A lysine on one of the target's strands stood out at this site: in the starting model, three residues from two antibody loops converged on it. The target was a secretion system C-terminal sorting domain-containing protein from Rufibacter sp. DG15C, and the binder was an antibody Fv. All structures and binding outcomes here were computed, and none came from an assay.

Target sequence: MKHFILLVVVCLSFYQLPAQVRKTAPLPTDLKADAKTEAEPLTVSVFPNPTNGVINISLEGFEGKKTDLRIMNVIGNIVYREVVYDPSNHFVKSVDLNKLAKGLYYVKLDAEEYSEVRKVILR

Starting Fv: VH: EVQLVESGGGLVQPGGSLRLSCAASGFIVKYSEMHWVRQAPGKGLEWVAYILPVLGFTYYADSVKGRFTISADTSKNTAYLQMNSLRAEDTAVYYCARGSDDEEDPGDHPDYWGQGTLVTVSS VL: DIQMTQSPSSLSASVGDRVTITCRASQSIGNALAWYQQKPGKAPKLLIYSASSLQSGVPSRFSGSRSGTDFTLTISSLQPEDFATYYCQQVYRRPFTFGQGTKVEIK

This is the structural model for those sequences.
Amino acid sequence: MKHFILLVVVCLSFYQLPAQVRKTAPLPTDLKADAKTEAEPLTVSVFPNPTNGVINISLEGFEGKKTDLRIMNVIGNIVYREVVYDPSNHFVKSVDLNKLAKGLYYVKLDAEEYSEVRKVILR
Amino acid sequence: EVQLVESGGGLVQPGGSLRLSCAASGFIVKYSEMHWVRQAPGKGLEWVAYILPVLGFTYYADSVKGRFTISADTSKNTAYLQMNSLRAEDTAVYYCARGSDDEEDPGDHPDYWGQGTLVTVSS
Amino acid sequence: DIQMTQSPSSLSASVGDRVTITCRASQSIGNALAWYQQKPGKAPKLLIYSASSLQSGVPSRFSGSRSGTDFTLTISSLQPEDFATYYCQQVYRRPFTFGQGTKVEIK
């Protein structure tokens, strides 16, 4: 009779845990919210500025974000365009502007909700 | 000679709407960075919004995002600030200003300012 | 956002005094800083751009300098027309934030 009492107690404890049948829990919505709160800031750098012909466009934190990169002259004509479908987290693109007239250019970056414009001087 | 003339300020109730205009002469708004900057009575300067019409690029301060819309009518050489869902804290003198257009040493700073138009949001 | 901490908030000075106003950026902004003068009831007027470049038509008694993230506006010999409020603005990254302002008053 002593062994039977122990088994009954264990069985009753088992009835208290039905709801979490999915032990392989999906990623909680809180994890995605926490990731958004702690998301690495998107950073764009264009260098050298001024440039003698070649610029480097550095993107930080753009991993997995389809990114539209445009370089335009002062009247808005596109002189360079590239779509980067899956940039790395530390993406760098070199662009040769040597064929272009000296002056001011705009570097525009669009990725999902992010939009940024930087001025660069070609000398 | 560069001139900026703001208009459209006035008294409006909370939750109301108002459209400010910035009529420009002596430069071409389409190719210029245009800013709105406000100053509450007895307070400092607060940057509000930015447009570069040739690129279709706009940017807003968080305090006005979703409520204010900056635009330009390039055929009238005029920038606009549409202000919706106005609050008491939007009470200010609103200035428009032009960004620098020096192609040899361009900066992002406003170099010419209008005289401002007063917006009062009060019950 | 980049915070600009301007000091002092006010000062009293006499004509002929050397006046120094500082702004500190919360992060590196290079030389992307402008200084403005504003008189009561008037729009701001650009004095200094790119930290140290004097705007056309501004008297040479105004100068700007940078050390790291610290920026200084200096008036070498204060004149009666210089009693005003002064603002710095960073133009490195949007939103282009201003300092709180420094009121320069007559002693």
């Amino acid at each position: 009779m002593k062994h039977f009492i122990l088994l009954v107690v264990v069985c009753l404890s088992f009835y208290q845990l039905p709801a979490q049948v999915r032990k392989t829990a999906p990623l909680p919505t809180d994890l995605k919210a926490d990731a958004k709160t702690e998301a690495e800031p998107l950073t764009v750098s264009v260098f050298p500025n001024p440039t003698n012909g070649v610029i480097n466009i550095s993107l930080e934190g753009f991993e997995g974000k389809k990114t539209d990169l445009r370089i335009m002259n002062v009247i808005g004509n596109i002189v360079y365009r590239e779509v980067v479908y899956d940039p790395s987290n530390h993406f760098v693109k070199s662009v040769d502007l040597n064929k272009l007239a000296k002056g001011l250019y705009y570097v525009k970056l669009d990725a999902e909700e992010y939009s940024e414009v930087r001025k660069v001087i070609l000398r | 000679e560069v001139q900026l003339v703001e208009s459209g300020g006035g008294l409006v109730q909370p939750g109301g709407s108002l459209r400010l205009s910035c009529a420009a002469s002596g430069f071409i708004v389409k190719y210029s960075e245009m800013h709105w900057v406000r100053q509450a009575p007895g307070k400092g300067l607060e940057w509000v919004a930015y447009i570069l019409p040739v690129l279709g690029f706009t940017y807003y301060a968080d305090s006005v995002k979703g409520r204010f819309t900056i635009s330009a009518d390039t055929s009238k050489n005029t920038a606009y600030l549409q202000m919706n869902s106005l609050r008491a804290e939007d009470t200010a003198v609103y200035y428009c200003a032009r960004g620098s257009d020096d192609e040899e040493d361009p900066g992002d700073h406003p170099d010419y300012w209008g005289q401002g138009t007063l917006v009062t949001v009060s019950s | 956002d980049i915070q600009m901490t301007q000091s002092p908030s006010s000062l009293s000075a006499s004509v002929g005094d050397r006046v120094t106003i500082t702004c500190r950026a919360s992060q590196s902004i290079g030389n992307a800083l402008a200084w403005y003068q504003q008189k009561p009831g008037k729009a701001p007027k650009l004095l200094i751009y790119s930290a140290s470049s004097l705007q056309s038509g501004v008297p040479s008694r105004f100068s700007g300098s940078r050390s790291g993230t610290d920026f200084t506006l200096t008036i070498s010999s204060l004149q009666p027309e210089d009693f005003a409020t002064y603002y710095c603005q960073q133009v490195y990254r949007r939103p282009f934030t201003f300092g709180q302002g420094t009121k320069v008053e007559i002693k």

H: and L: mark heavy and light chain residues, numbered sequentially along each chain, and unprefixed residues belong to the target. The lysine, K119, formed salt bridges with H:E33 and H:D108 and a hydrogen bond with the backbone of H:G107. CDR-H2 lay against M72, I75, Y106 and the strand around V117, while L:R94 paired with E116. Each mutant was built on the working design, the best up to that point, and compared with it.

## Mutant 1: position 52

H:L52→F was predicted to impair binding severely. Leucine at this CDR-H2 position had packed against Y106. Phenylalanine did too, but the pose shifted and H:F57 lost its contact with K108. The ring may have been too bulky to sit there without displacing its neighbours, and the leucine stayed.

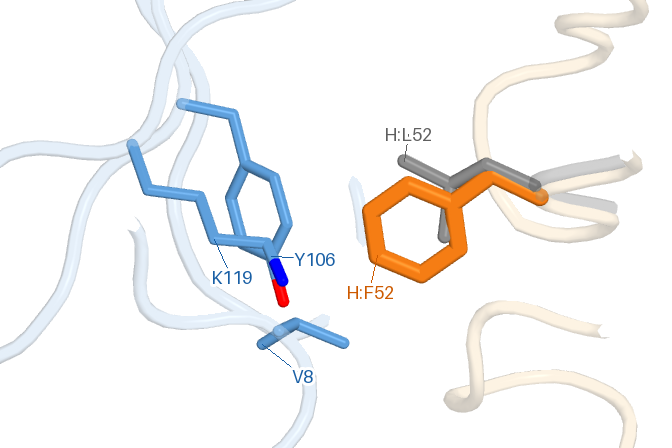
H:L52→F with V8, Y106 and K119, the old binder overlaid on the new pose; the old side chain is gray, the new one orange and target residues blue. These views use one predicted model apiece and draw its polar contacts as dashes; the description keeps to bonds found in a majority of the models.

## Mutant 2: positions 57 and 100

With H:F57→M/H:S100→Y, computed binding went down. Methionine reached the same four residues as the CDR-H2 phenylalanine: K108, S115, E116 and V117. In CDR-H3, position 100 went from grazing K119 to making a backbone hydrogen bond with it. H:Y59 gained a hydrogen bond to the S115 backbone, while H:L55 lost V117. A flexible chain may have covered the patch less well than a flat ring, but the two changes could not be judged separately. Both were dropped.

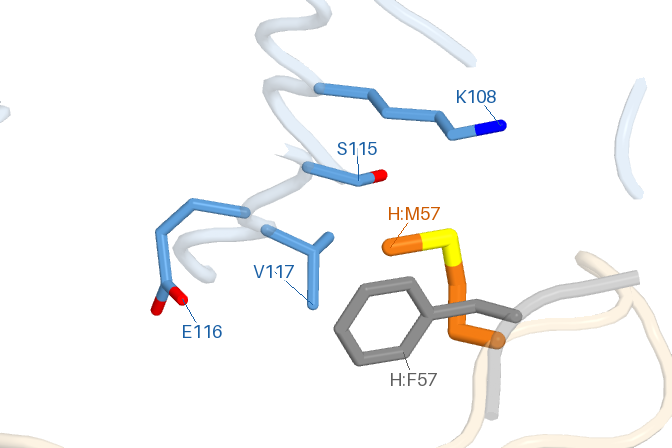
H:F57→M beside K108, S115, E116 and V117.

## Mutant 3: position 57

H:F57→L came out behind in the prediction. Leucine held K108 and V117 but gave up S115 and E116. The pose moved, H:Y59 took up packing and a hydrogen bond with S115, and H:L55 came off V117. Hydrophobicity alone was apparently not enough to replace the ring, which was kept.

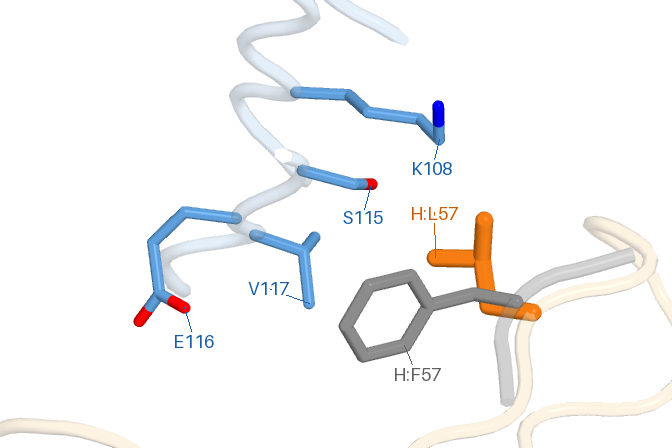
H:F57→L with K108, S115, E116 and V117.

## Mutant 4: position 57

The predicted effect of H:F57→G was strongly negative. With no side chain, the position lost all four partners, and the Fv settled differently, with H:P106 against N49. Lost packing was the likeliest cause, perhaps compounded by a floppier loop. The change was discarded.

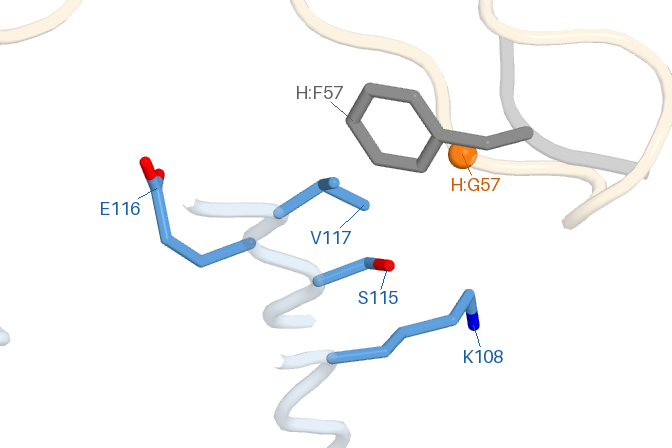
H:F57→G next to K108, S115, E116 and V117.

## Mutant 5: positions 52 and 54

H:L52→Y/H:V54→Y sent computed binding sharply down. The original aliphatic side chains had rested on Y106 and I75, respectively. The mutant could not be placed on the target with confidence, so its contacts were unknown. Crowding from two large rings would fit the phenylalanine result at position 52, though neither tyrosine could be blamed individually. Neither was kept.

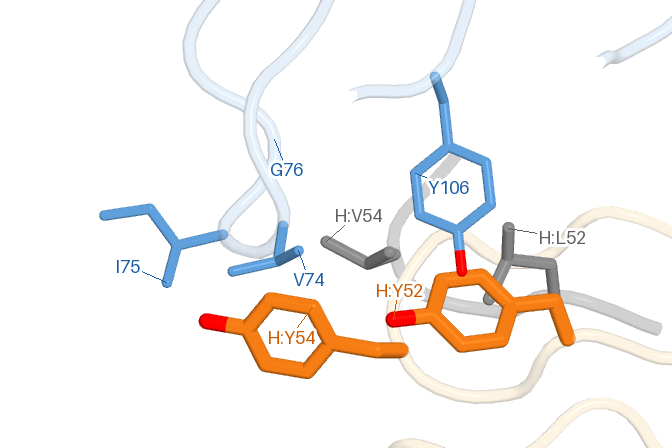
H:L52→Y/H:V54→Y with V74, I75, G76 and Y106.

## Mutant 6: position 108

H:D108→N was predicted to improve binding. The CDR-H3 aspartate had formed a salt bridge with K119, whereas asparagine only brushed the lysine in a shifted pose. The contacts did not explain the gain. One possibility is that, with H:E33 already pairing with K119, a second carboxylate from a very acidic loop cost more in desolvation and repulsion than it returned. This mutant became the working design.

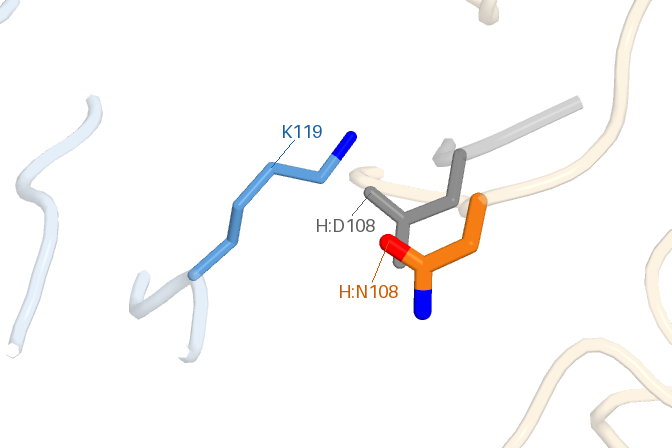
H:D108→N beside K119.

## Mutant 7: position 57

H:F57→W fell far behind in the prediction. The indole kept K108 and V117 and reached M72 and Y106, but left S115 and E116. As the pose shifted, H:L55 traded V117 for G76, H:Y59 engaged S115, and L:R94 lost its hydrogen bond to the V117 backbone. Even relief of the like-charge approach between L:R93 and R118 did not compensate. With smaller and larger replacements both rejected, phenylalanine seemed to match this space in size and shape.

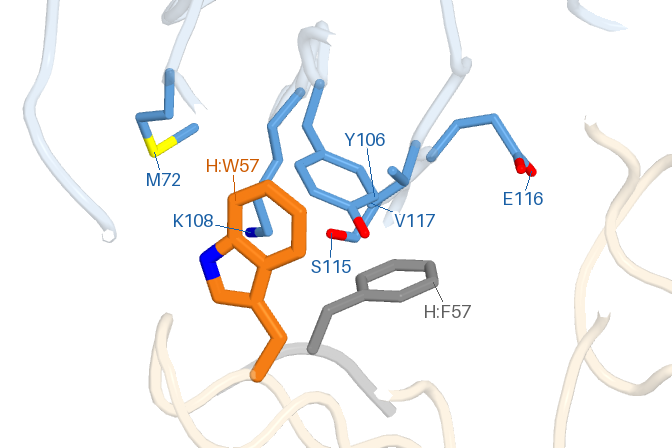
H:F57→W among M72, Y106, K108, S115, E116 and V117.

## Mutant 8: position 31

Computed binding dropped with H:Y31→L. The CDR-H1 tyrosine had packed on I75 in a hydrophobic target loop, while leucine made only glancing contact with V74 and Y106. The pose changed and H:F57 lost K108. The shorter side chain probably could not cover I75 as the ring had, so tyrosine remained.

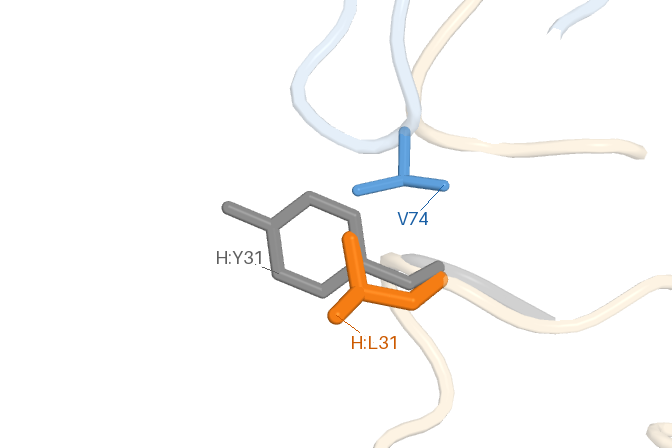
H:Y31→L near V74, with the old binder overlaid on the new pose.

## Mutant 9: position 55

For H:L55→I, the predicted effect was positive. Both isomers sat against M72, Y106 and V117, a largely hydrophobic patch suited to an aliphatic side chain. The visible gain was nearby, where H:Y59 now packed against E116. Branching closer to the backbone may have subtly adjusted how CDR-H2 lay on the target. Isoleucine joined H:N108 in the working design.

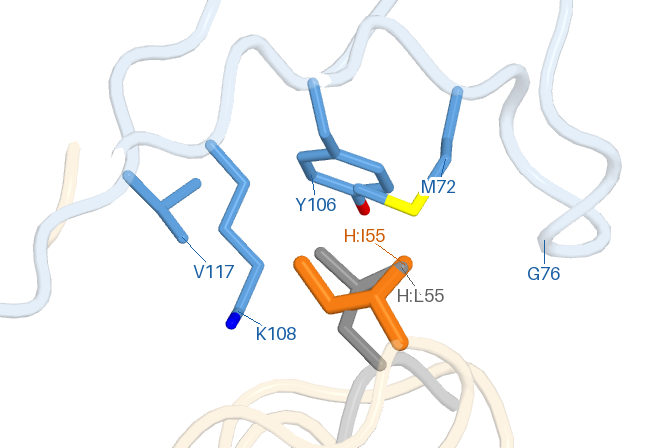
H:L55→I with M72, G76, Y106, K108 and V117.

## Mutant 10: positions 100 and 106

H:S100→N/H:P106→S came out ahead in the prediction. Position 100 had no lasting target contact before or after. In the working design, H:P106 had packed on L104, K119 and I121 and made a backbone hydrogen bond to K119. Serine gave up that bond and L104, kept the other packing and hydrogen-bonded to N49. H:E103 also came to rest on V74.

Replacing the rigid proline with a small hydroxyl side chain may have let CDR-H3 fit better, but the asparagine could also have shaped the loop. Both were carried forward, with the credit unresolved.

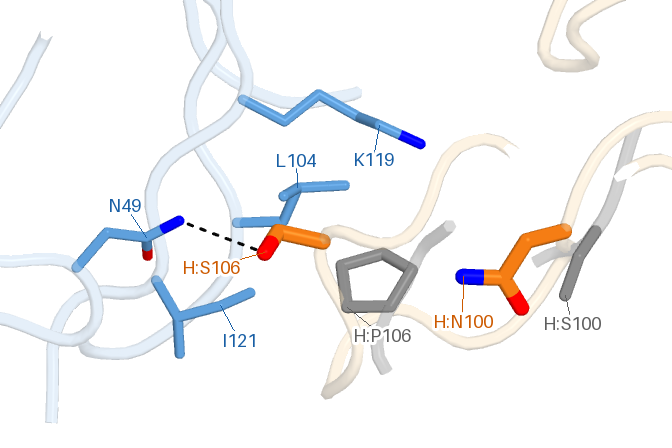
H:S100→N/H:P106→S with N49, L104, K119 and I121.

## Mutant 11: position 105

H:D105→L was predicted to impair binding. The CDR-H3 aspartate had scarcely reached I121, and leucine packed on N49, P50 and I121. However, H:S106 lost both its hydrogen bond to N49 and its packing on K119, and H:E103 left V74. The new hydrophobic contacts seemed to come at the expense of the rest of the loop, and aspartate was retained.

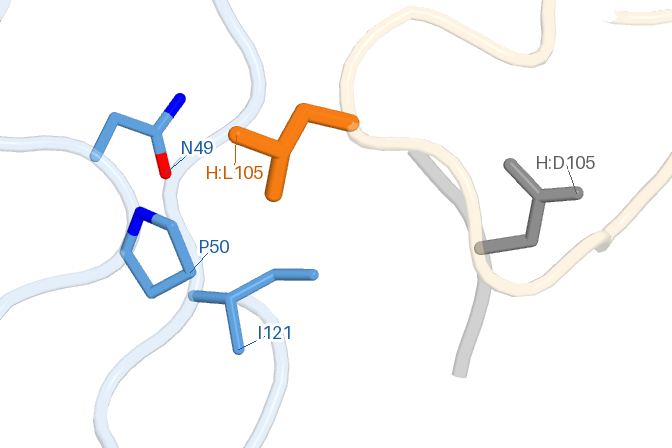
H:D105→L with N49, P50 and I121, the old binder overlaid on the new pose.

## Mutant 12: positions 55 and 107

Computed binding fell steeply with H:I55→L/H:G107→Y. Leucine kept the three partners of isoleucine. H:G107 had made a backbone hydrogen bond to K119, but tyrosine hardly met the lysine. H:N108, which by then hydrogen-bonded to K119 in the working design, lost that bond too. The H:Y59 contact with E116 and the H:E103 contact with V74 also disappeared. A ring in place of glycine may have distorted the loop, although this pair alone could not establish that. Both changes were rejected.

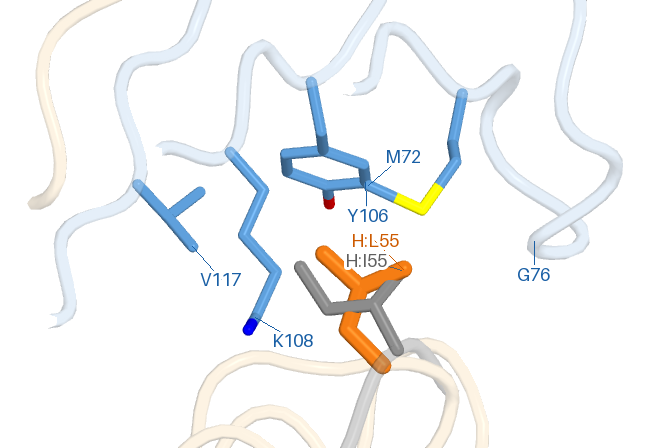
H:I55→L with M72, G76, Y106, K108 and V117.

## Mutant 13: positions 106 and 108

H:S106→G/H:N108→K had a large negative predicted effect. Serine had engaged N49, K119 and I121, and asparagine had hydrogen-bonded to K119. No reliable pose emerged for the mutant. Glycine removed a hydroxyl and probably loosened the loop, while lysine would have brought a positive charge near K119. Either could have been responsible, and the working design stood.

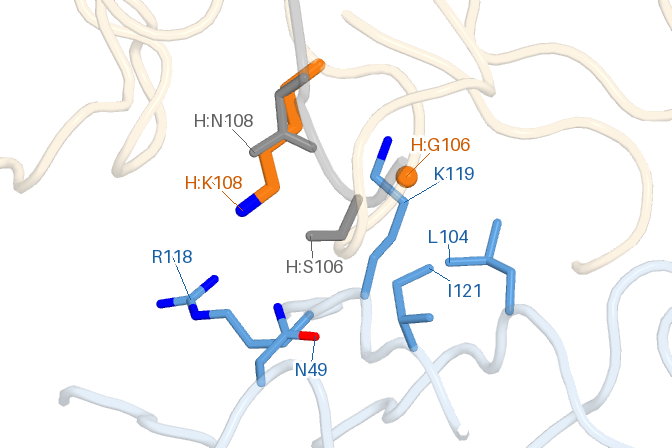
H:S106→G/H:N108→K overlaid on the earlier design's pose, with N49, L104, R118, K119 and I121.

## Mutant 14: position 55

H:I55→F came out far behind in the prediction. The ring kept M72 and Y106 but exchanged V117 for G76. Both H:F57 and H:Y59 lost E116, and H:E103 lost V74. A site that accepted leucine and isoleucine apparently could not hold an aromatic ring without disturbing the neighbours. The change was not adopted.

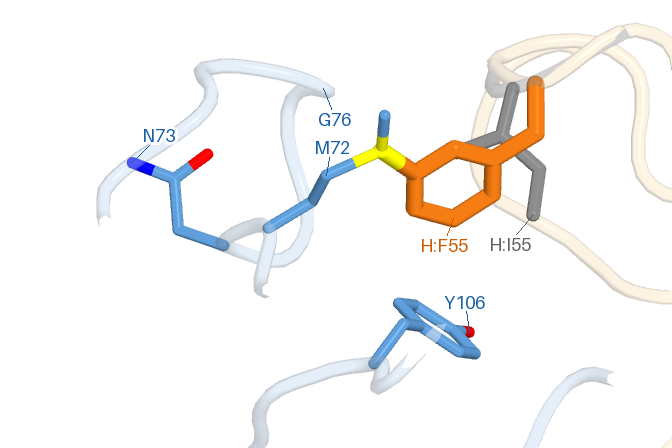
H:I55→F with M72, N73, G76 and Y106, the old binder overlaid on the new pose.

## Mutant 15: position 55

H:I55→L left computed binding essentially unchanged. The pose shifted, but leucine still packed on M72, Y106 and V117. The earlier edge for isoleucine did not reappear with the altered CDR-H3, so it may have depended on context. This result also pointed to H:G107→Y as the main source of the loss in mutant 12. Isoleucine stayed.

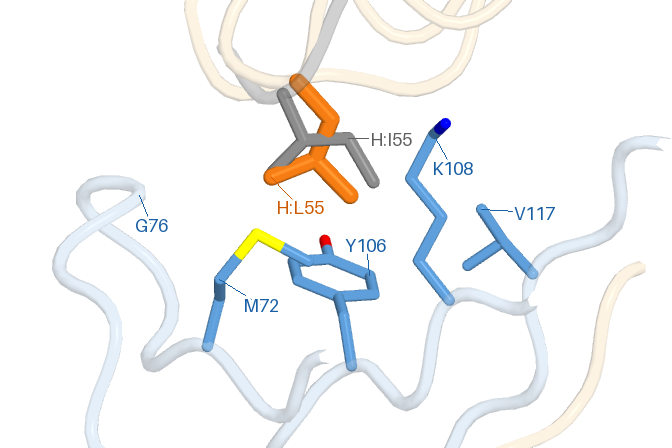
H:I55→L beside M72, G76, Y106, K108 and V117.

## What the target wanted

The best design was mutant 10, carrying H:L55→I/H:S100→N/H:P106→S/H:D108→N. It came out far ahead of the start in the prediction, with a confidently modelled interface.

Final Fv: VH: EVQLVESGGGLVQPGGSLRLSCAASGFIVKYSEMHWVRQAPGKGLEWVAYILPVIGFTYYADSVKGRFTISADTSKNTAYLQMNSLRAEDTAVYYCARGNDDEEDSGNHPDYWGQGTLVTVSS VL: DIQMTQSPSSLSASVGDRVTITCRASQSIGNALAWYQQKPGKAPKLLIYSASSLQSGVPSRFSGSRSGTDFTLTISSLQPEDFATYYCQQVYRRPFTFGQGTKVEIK

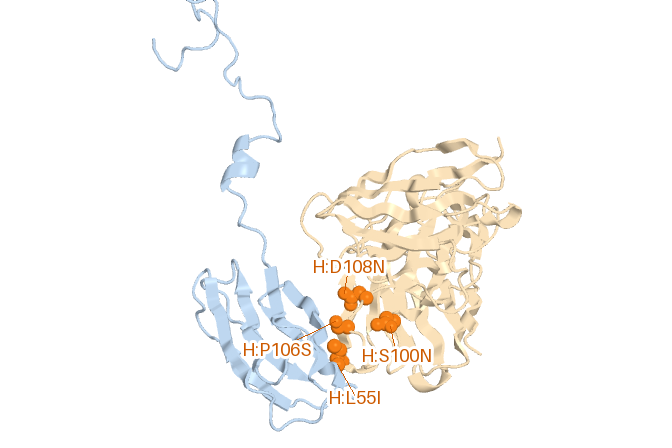
The final complex, with the target pale blue, the binder pale orange and side chains that differ from the start as orange spheres.

The predictions favored closely sized hydrophobic side chains in CDR-H2: phenylalanine at H:57 across K108 and S115 to V117, isoleucine or leucine at H:55 on M72, Y106 and V117, and leucine at H:52 on Y106. I75 was covered by H:V54 and H:Y31, where tyrosine was preferred to leucine.

Around K119, they favored a neutral amide at H:108 and glycine at H:107, with a small polar H:S106, introduced together with H:N100, reaching N49. The salt bridges from H:E33 to K119 and from L:R94 to E116 were present in the final model but were never tested by mutation. Neither was the placement of L:R93 and L:R94 near the like-charged R118.

The changes to avoid, by these predictions, were aromatic rings at H:52, H:55 and probably H:107, smaller or larger replacements for H:F57, leucine at H:105, and glycine at H:106 combined with lysine at H:108. New contacts generally did not improve computed binding when they displaced the packing and hydrogen bonds already in place.